The target is a CMP/dCMP-type deaminase domain-containing protein from Candidatus Buchananbacteria, or possibly one domain of it: MKKREKTEHPSWEETFMQLAVDSSLRSHCEYVCVGAVIANAEKGHEMVLTTGYNGPPRSIAHCDEVGCSRRDQKGSKIPGRLCVGAHAEINSIANAAKAGIIIDGGALFVTLSPCFECAKHIINSGIKEVVYLRLYSDIFPDKKKEEEMAIELLRQAGRNCRLFKGKVRFETKPE

The starting binder is a nanobody, numbered sequentially along its chain: EVQLVESGGGVVQPGGSLRLSCVASRIIFSRSIMAWYRQTPGNQRDWLATIFRNDATDYADSVKGRFTVSRDNAKNTVYLQMNSLRPEDTALYYCRDSWELYWGQGTLVTVSS

Co-folded model of the target and the binder:
């Protein structure tokens, strides 16, 4: 009998992280695009629960229409200005709440490691695991301390948090 | 495969200027986050500057006001304009794609009298 050839498939974790990457493409942020997926990652029960990406709250103008609220037209930070965008993690949690989806015990797949504020809400939402594609300091090298504080807070609360080690695909220009 | 190629390094006197270039291939450059780092022997790479997809910029305190990062999306090129150079700026300068985590090979800058 001929042995069947096994079709190569991405793992579930690669699938969830790829969906987070794809969700980030919905972001209108001209600065950094972040995507998130909250999933049931329990073996045998894998499914997406909710998604999110960073951006202004619903009914607020998109950043690529009116410009970044924190920066002037030259791209320099304006002191004292706050970003109007909500983070992908928080939006995925809010979407679950709006739709009545239970996320307690779920896994968060996010393209950028959470900031300190998001870490608090991730903990209180009952998320048990956080998997991030990139570290906050990979994008914002001067924010290494905030990154470390956020990860430590998650670990203090007993949440598994780790850097994603699988493969995701990004669109590239042809030669 | 993604490639980052730095150029423009060389020898310059203190107080002089240089412009470094980094040409990127096979990335969606308009959506990329590009950064410059430098490294002296025996030390970690030091972050210098980042340019984001909307041309927003961030600088390390050590170079703010002297270095300017910019990009030309049509040429898939990021630049580092270095002014008022000092001997301590002598280093190997690297371009990085911060999101996809690619590094260039580096270009050497030597500031000496």
């Amino acid at each position: 009998m001929k042995k069947r050839e096994k079709t190569e498939h991405p793992s579930w974790e690669e699938t969830f992280m790829q969906l987070a990457v794809d969700s980030s493409l919905r972001s209108h942020c001209e600065y950094v695009c972040v995507g998130a997926v909250i999933a049931n990652a329990e073996k045998g029960h894998e499914m997406v629960l909710t998604t999110g990406y960073n951006g202004p709250p619903r009914s607020i103008a998109h950043c690529d229409e009116v410009g970044c609220s924190r920066r002037d037209q030259k791209g320099s930070k304006i002191p004292g200005r706050l970003c109007v965008g909500a983070h992908a993690e928080i939006n995925s949690i809010a979407n679950a709440a709006k739709a009545g989806i239970i996320i307690d015990g779920g896994a968060l797949f996010v393209t950028l490691s959470p900031c300190f504020e998001c870490a608090k809400h991730i903990i209180n939402s009952g998320i048990k695991e956080v998997v991030y594609l990139r570290l906050y300091s990979d994008i914002f090298p001067d924010k290494k301390k905030e990154e470390e504080m956020a990860i430590e807070l998650l670990r203090q609360a007993g949440r598994n948090c780790r850097l994603f080690k699988g493969k995701v695909r990004f669109e590239t220009k042809p030669e | 495969e993604v490639q980052l190629v730095e150029s423009g390094g060389g020898v310059v006197q203190p107080g002089g200027s240089l412009r470094l270039s980094c040409v990127a291939s096979r990335i969606i450059f308009s959506r990329s986050i590009m950064a410059w780092y430098r490294q002296t022997p025996g030390n970690q790479r030091d972050w210098l500057a980042t340019i984001f997809r909307n041309d927003a910029t961030d600088y390390a305190d050590s170079v703010k006001g002297r270095f300017t990062v910019s990009r030309d999306n049509a040429k898939n090129t990021v630049y580092l304009q270095m002014n008022s150079l000092r001997p301590e700026d002598t280093a190997l300068y690297y371009c990085r794609d911060s999101w996809e985590l690619y590094w260039g090979q580096g270009t050497l800058v030597t500031v000496s009298s």

The site consists mostly of loops. The nanobody's CDR2 lies against target residues Cys29 to Cys33, and CDR3 meets Thr111, Arg134, Asp138, Ile139 and Phe170. CDR1 reaches the target's C-terminal tail, Glu171 to Glu175, while framework Trp47 rests on target Pro141 and Asp142.

All structures and binding outcomes here come from computation, and none has been measured. Each mutant is made from the running best and compared with it. Edited residues always belong to the nanobody, and the residues they touch belong to the target.

## Mutant 1: positions 28, 100 and 101

Leucine goes in place of Ile28, arginine in place of Glu100 and glutamine in place of Leu101. Ile28 lies against Glu171 and Thr172, Glu100 against Phe170, and Leu101 against Arg134 and Asp138.

The mutant comes out ahead in the prediction and becomes the running best. Leu28 keeps only Glu171. Arg100 adds a hydrogen bond to the Glu171 backbone, and Gln101 forms one with Asp138, although binder Arg96 loses its salt bridge there. Hydrogen-bond donors plausibly suit these acidic surroundings, but no single edit can take the credit.

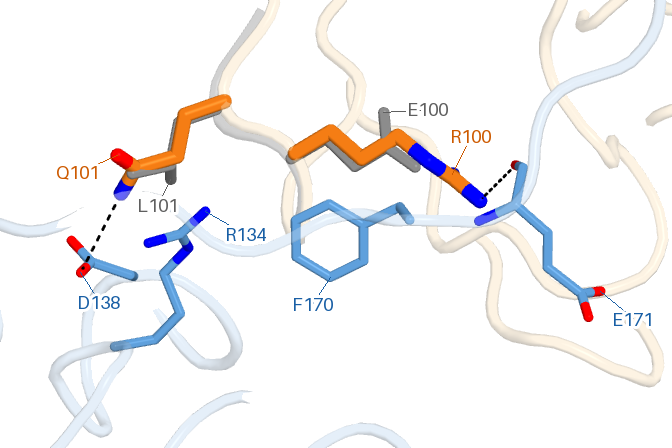
Arginine at 100 and glutamine at 101 near target Arg134, Asp138, Phe170 and Glu171, with old side chains gray, new ones orange and target residues blue. Here and below, any dashes link polar atoms that lie close in one sampled model; the description keeps to bonds found in a majority of the models.

## Mutant 2: positions 53 and 55

In CDR2, methionine is put in place of Arg53 and glycine in place of Asp55. Arg53 hydrogen-bonds to the Cys29 backbone and touches Cys33; Asp55 has no lasting partner.

The predicted effect is positive, and both edits are carried forward. Met53 gives up the hydrogen bond and nestles against Tyr31 and Cys33. A flexible nonpolar chain may fit this loop better, or Gly55, which also makes no lasting contact, may ease the CDR2 turn.

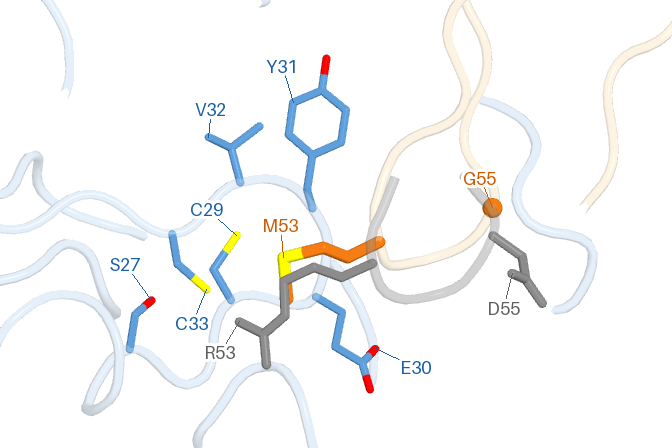
Methionine at 53 and glycine at 55, with target Cys29, Tyr31 and Cys33.

## Mutant 3: positions 53 and 56

This mutant has histidine in place of Met53, which touches Tyr31 and Cys33, and leucine in place of Ala56, which touches Tyr31 and Arg71.

It is predicted to bind more weakly. His53 exchanges its packing for a hydrogen bond to the Cys29 backbone, and Leu56 spreads over Glu30, Tyr31 and Gly75. Binder Asn54 loses its backbone hydrogen bond with Glu30, suggesting that the pair unsettles CDR2.

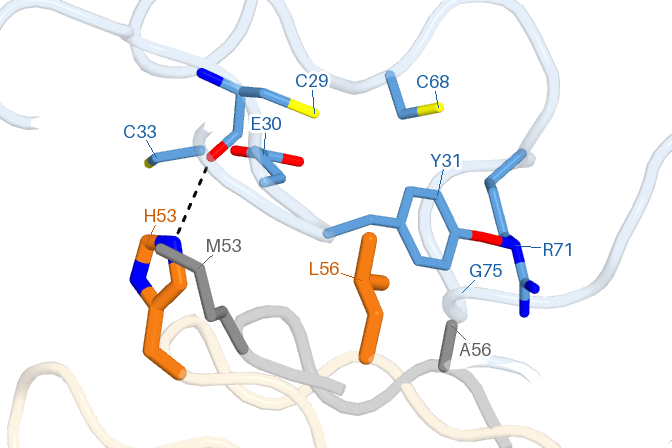
Histidine at 53 and leucine at 56, with target Cys29, Glu30, Tyr31 and Gly75.

## Mutant 4: position 99

The only edit is phenylalanine in place of Trp99. This CDR3 ring sits among Thr111, Leu112, Arg134 and Ile139, and its backbone hydrogen-bonds to Arg134.

The edit is predicted to boost binding and joins the running best. Phe99 keeps the hydrogen bond and trades Leu112 for Leu133 and Phe170. The smaller ring probably matches this largely hydrophobic pocket more closely.

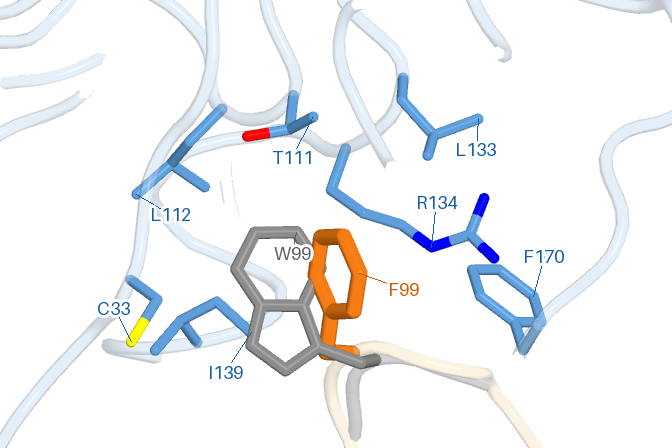
Phenylalanine at 99 among target Thr111, Leu133, Arg134, Ile139 and Phe170.

## Mutant 5: positions 53, 99 and 101

Three starting residues return: arginine in place of Met53, tryptophan in place of Phe99 and leucine in place of Gln101. In the running best, Met53 touches Glu30 and Cys33, Phe99 fills its pocket, and Gln101 leans on Arg134.

The mutant falls far behind in the prediction. Arg53 again bonds to the Cys29 backbone and Leu101 touches Asp138, while Trp99 lets go of Leu133 and Phe170. The poorer ring fit probably explains part of the loss.

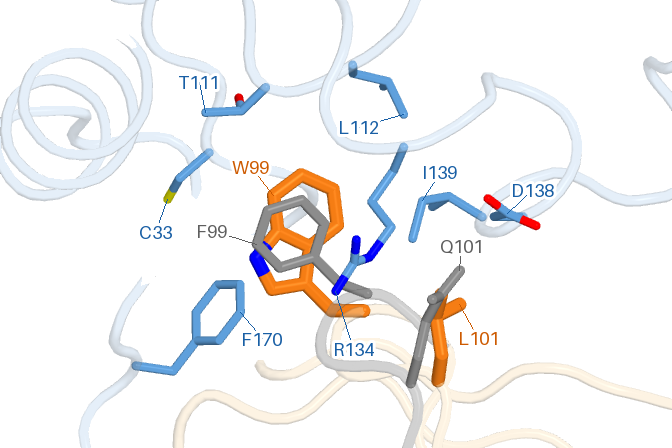
Tryptophan at 99 and leucine at 101, with target Leu112, Arg134, Asp138 and Phe170.

## Mutant 6: position 98

Arginine is tried in place of Ser98, which only grazes Asp138 and Ile139.

This is predicted to be very harmful. Arg98 gains a hydrogen bond to the Asp138 backbone, but binder Trp47 leaves Pro141 and Asp142, and binder Phe52 leaves Val32. A long side chain here appears to pry other parts of the interface apart.

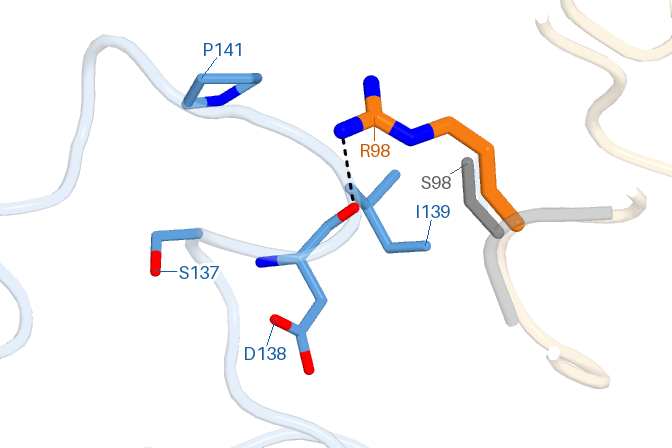
Arginine at 98 beside target Asp138, Ile139 and Pro141.

## Mutant 7: positions 28, 33 and 52

The edits are phenylalanine in place of Leu28, asparagine in place of Ile33 and tryptophan in place of Phe52. Leu28 hardly reaches the tail, Ile33 rests on Val32 and Ile139, and Phe52 contacts Tyr31, Val32 and Phe140.

Predicted binding is much weaker. The nanobody shifts, with Phe28 meeting Leu25, Phe170 and Glu171, and Asn33 bonding to the Tyr31 backbone. Neither Asn33 nor Trp52 packs against Val32, so disruption of this hydrophobic cluster is a likely contributor.

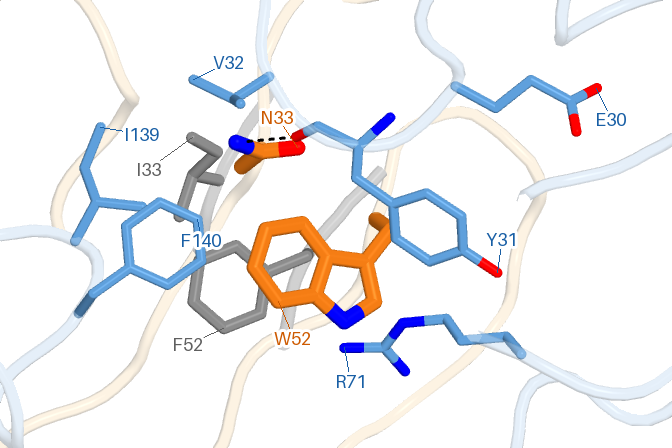
Tryptophan at 52 and asparagine at 33, with target Tyr31, Val32, Ile139 and Phe140.

## Mutant 8: positions 28, 50 and 56

Phenylalanine goes in place of Leu28, lysine in place of Thr50 and isoleucine in place of Ala56. Leu28 skims the tail, Thr50 skims Ile139 and Pro141, and Ala56 meets Tyr31 and Arg71.

The predicted effect is strongly negative. Phe28 reaches Leu25 and Thr172, Lys50 bonds to the Ile139 backbone, and Ile56 swaps Arg71 for Gly75. Meanwhile binder Arg26 loses Lys173 and Glu175, and binder Trp47 loses Pro141. Three larger side chains may be more than the original fit can accommodate.

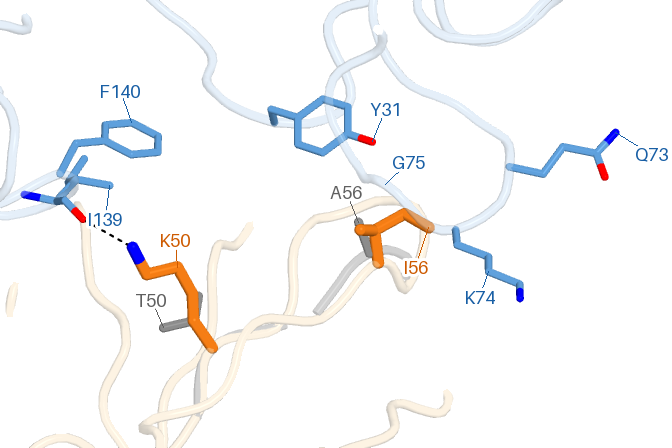
Isoleucine at 56 and lysine at 50 near target Tyr31, Gly75 and Ile139, with the old binder overlaid on the new pose.

## Mutant 9: positions 54 and 100

This mutant carries glycine in place of Asn54 and glutamate in place of Arg100. Asn54 lies against Glu30 and Tyr31 and shares a backbone hydrogen bond with Glu30; Arg100 rests on Phe170.

The pair is predicted to diminish binding sharply. No reliable bound arrangement emerges, so explanations are tentative: glycine may loosen CDR2, and glutamate may be repelled by target Glu171.

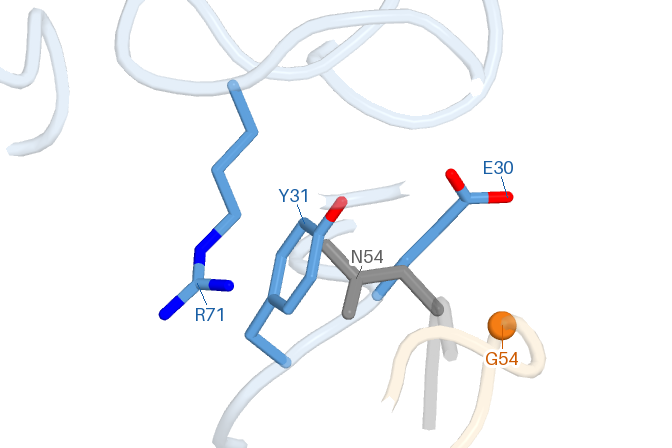
Glycine at 54, with target Glu30, Tyr31 and Arg71.

## Mutant 10: positions 31 and 52

Asparagine stands in place of Arg31, which touches Leu25, and leucine in place of Phe52, which touches Tyr31, Val32 and Phe140.

The mutant comes out far behind in the prediction. Asn31 scarcely reaches Leu25, and Leu52 keeps both aromatic partners but loses Val32. Each smaller side chain gives up packing, so either could be responsible.

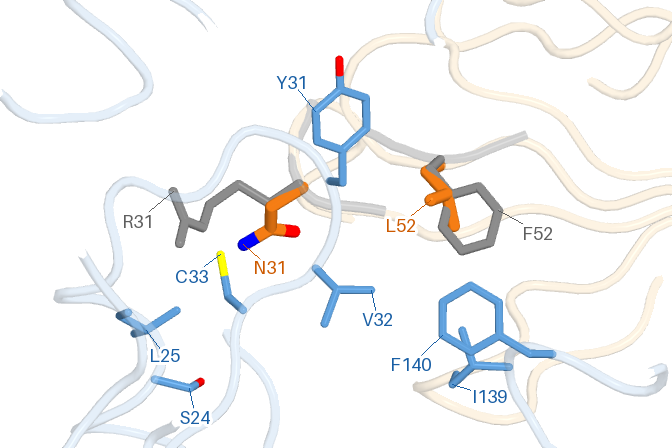
Leucine at 52 and asparagine at 31, with target Leu25, Tyr31, Val32 and Phe140.

## Mutant 11: positions 53, 99 and 101

Arginine goes in place of Met53, tryptophan in place of Phe99 and glycine in place of Gln101. The outgoing residues contact Glu30 and Cys33, the pocket around Leu133, and Arg134, respectively.

This combination is predicted to bind far more weakly. Arg53 trades Cys33 for the Cys29 backbone, Trp99 packs against only Thr111 and Phe170, and Gly101 all but loses Arg134. As with mutant 5, the larger ring probably contributes.

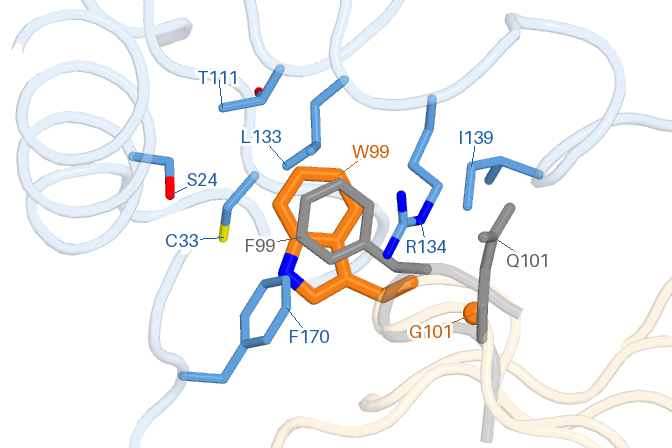
Tryptophan at 99 and glycine at 101, with target Thr111, Leu133, Arg134 and Phe170.

## Mutant 12: positions 26 and 98

Histidine is put in place of Arg26 and glutamate in place of Ser98. Arg26 pairs backbone to backbone with Lys173 and touches Glu175, while Ser98 brushes Asp138 and Ile139.

The predicted effect is large and negative. His26 pairs with Thr172 instead, and Glu98 gains no contact. Binder Trp47 and Phe52 lose the same partners as in mutant 6, which hints that length at 98 is a problem with either charge.

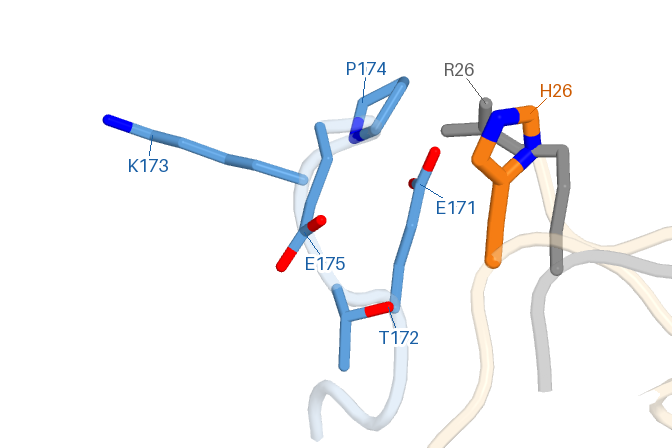
Histidine at 26 along target Glu171 to Glu175.

## Mutant 13: positions 26, 33 and 100

Here proline is in place of Arg26, leucine in place of Ile33 and aspartate in place of Arg100. Arg26 holds the tail, Ile33 touches Val32 and Ile139, and Arg100 touches Phe170.

The edits are predicted to be very harmful, and the complex cannot be modelled with confidence. Proline cannot donate a backbone hydrogen bond, leucine branches differently, and aspartate adds negative charge near the acidic tail. Any of these might matter.

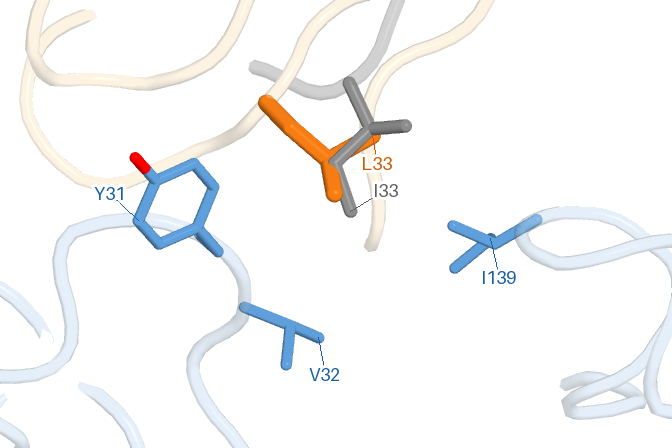
Leucine at 33, with target Tyr31, Val32 and Ile139.

## Mutant 14: positions 33 and 50

Phenylalanine goes in place of Ile33, which lies against Val32 and Ile139, and methionine in place of Thr50, which grazes Ile139 and Pro141.

Predicted binding drops steeply. Phe33 keeps both partners and Met50 packs against Ile139, yet the nanobody shifts and binder Arg26 releases Lys173 and Glu175. The added bulk probably crowds the hydrophobic cluster.

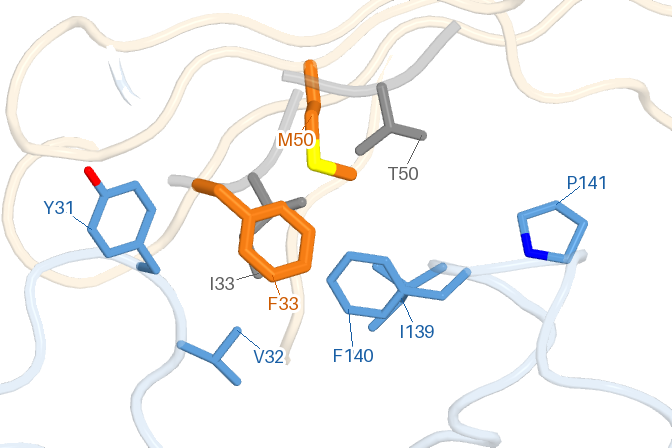
Phenylalanine at 33 and methionine at 50, with target Val32, Ile139 and Pro141.

## Mutant 15: positions 52, 100 and 101

The edits are leucine in place of Phe52, glycine in place of Arg100 and proline in place of Gln101. Phe52 contacts Tyr31, Val32 and Phe140, Arg100 contacts Phe170, and Gln101 contacts Arg134.

The prediction puts this mutant far behind and yields no dependable binding geometry. Leucine may underfill its site, while glycine and proline could reshape CDR3 next to binder Phe99.

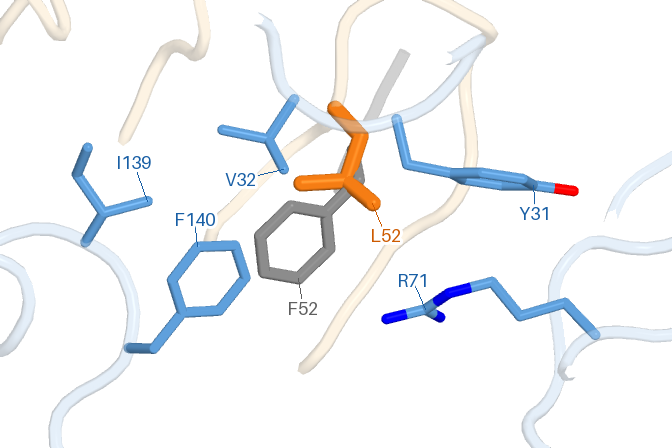
Leucine at 52, with target Tyr31, Val32 and Phe140.

## Mutant 16: position 33

Lysine is tried in place of Ile33, the partner of Val32 and Ile139.

This single edit is predicted to diminish binding greatly, leaving the nanobody's placement uncertain. Burying a charge between nonpolar residues is probably costly, as is losing isoleucine's compact shape.

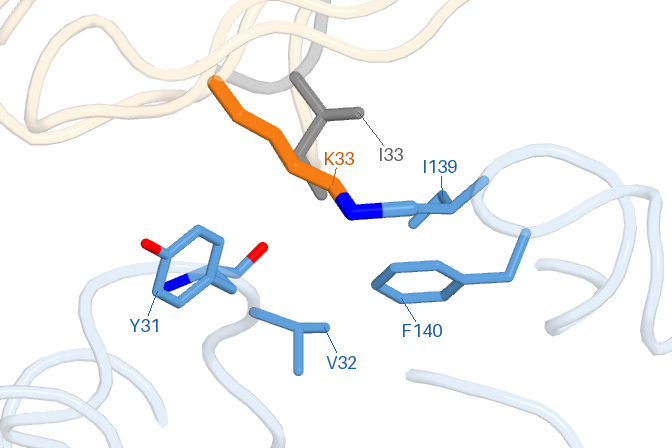
Lysine at 33, with target Tyr31, Val32, Ile139 and Phe140.

## Mutant 17: position 50

Asparagine goes in place of Thr50, which makes only slight contact with Ile139 and Pro141.

The mutant is predicted to bind more weakly. Asn50 hydrogen-bonds to the Ile139 backbone, but binder Trp47 loses Asp142. The lysine and methionine mutants also lack a Trp47 contact, suggesting that threonine leaves room for that ring to settle.

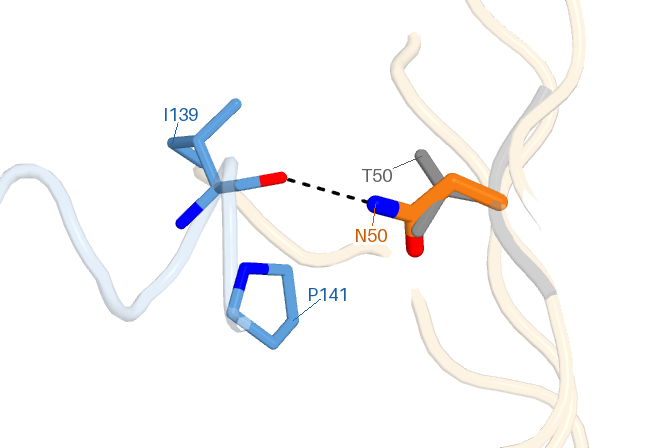
Asparagine at 50 beside target Ile139 and Pro141.

## The resulting design

The overall best is mutant 4, which comes out far ahead of the starting nanobody in the prediction, with a confidently modelled interface. It carries Leu28, Met53, Gly55, Phe99, Arg100 and Gln101: EVQLVESGGGVVQPGGSLRLSCVASRILFSRSIMAWYRQTPGNQRDWLATIFMNGATDYADSVKGRFTVSRDNAKNTVYLQMNSLRPEDTALYYCRDSFRQYWGQGTLVTVSS

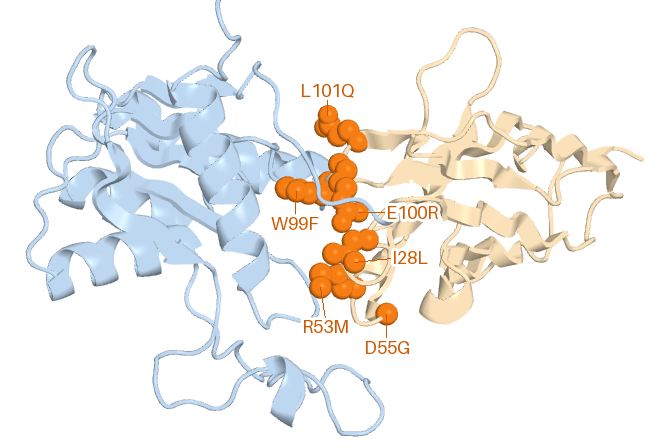
The final complex, with the target pale blue, the binder pale orange and side chains that differ from the start as orange spheres.

## What the target wants

The predictions favor hydrophobic side chains of well-matched size at two places. Binder position 99 prefers phenylalanine to tryptophan in the pocket of target Thr111, Leu133, Arg134, Ile139 and Phe170. Binder Ile33 and Phe52 together cover target Tyr31, Val32, Ile139 and Phe140, and every mutant altering either falls far behind, though only lysine at 33 is tested alone.

Around these, the favored design sets Met53 and Asn54 against the target's Glu30 loop, Arg26 along its tail and Trp47 on its Pro141 and Asp142. Arg100 and Gln101 border target Phe170 and Arg134. Support for these choices is less direct, since they change only in combination or, for Trp47, not at all.

The predictions favor keeping binder Thr50 and Ser98 small and avoiding a charge at 33. More tentatively, they discourage bulk at 56 and acids at 100. A new hydrogen bond to the target's backbone is not enough to justify an edit that disturbs the surrounding packing.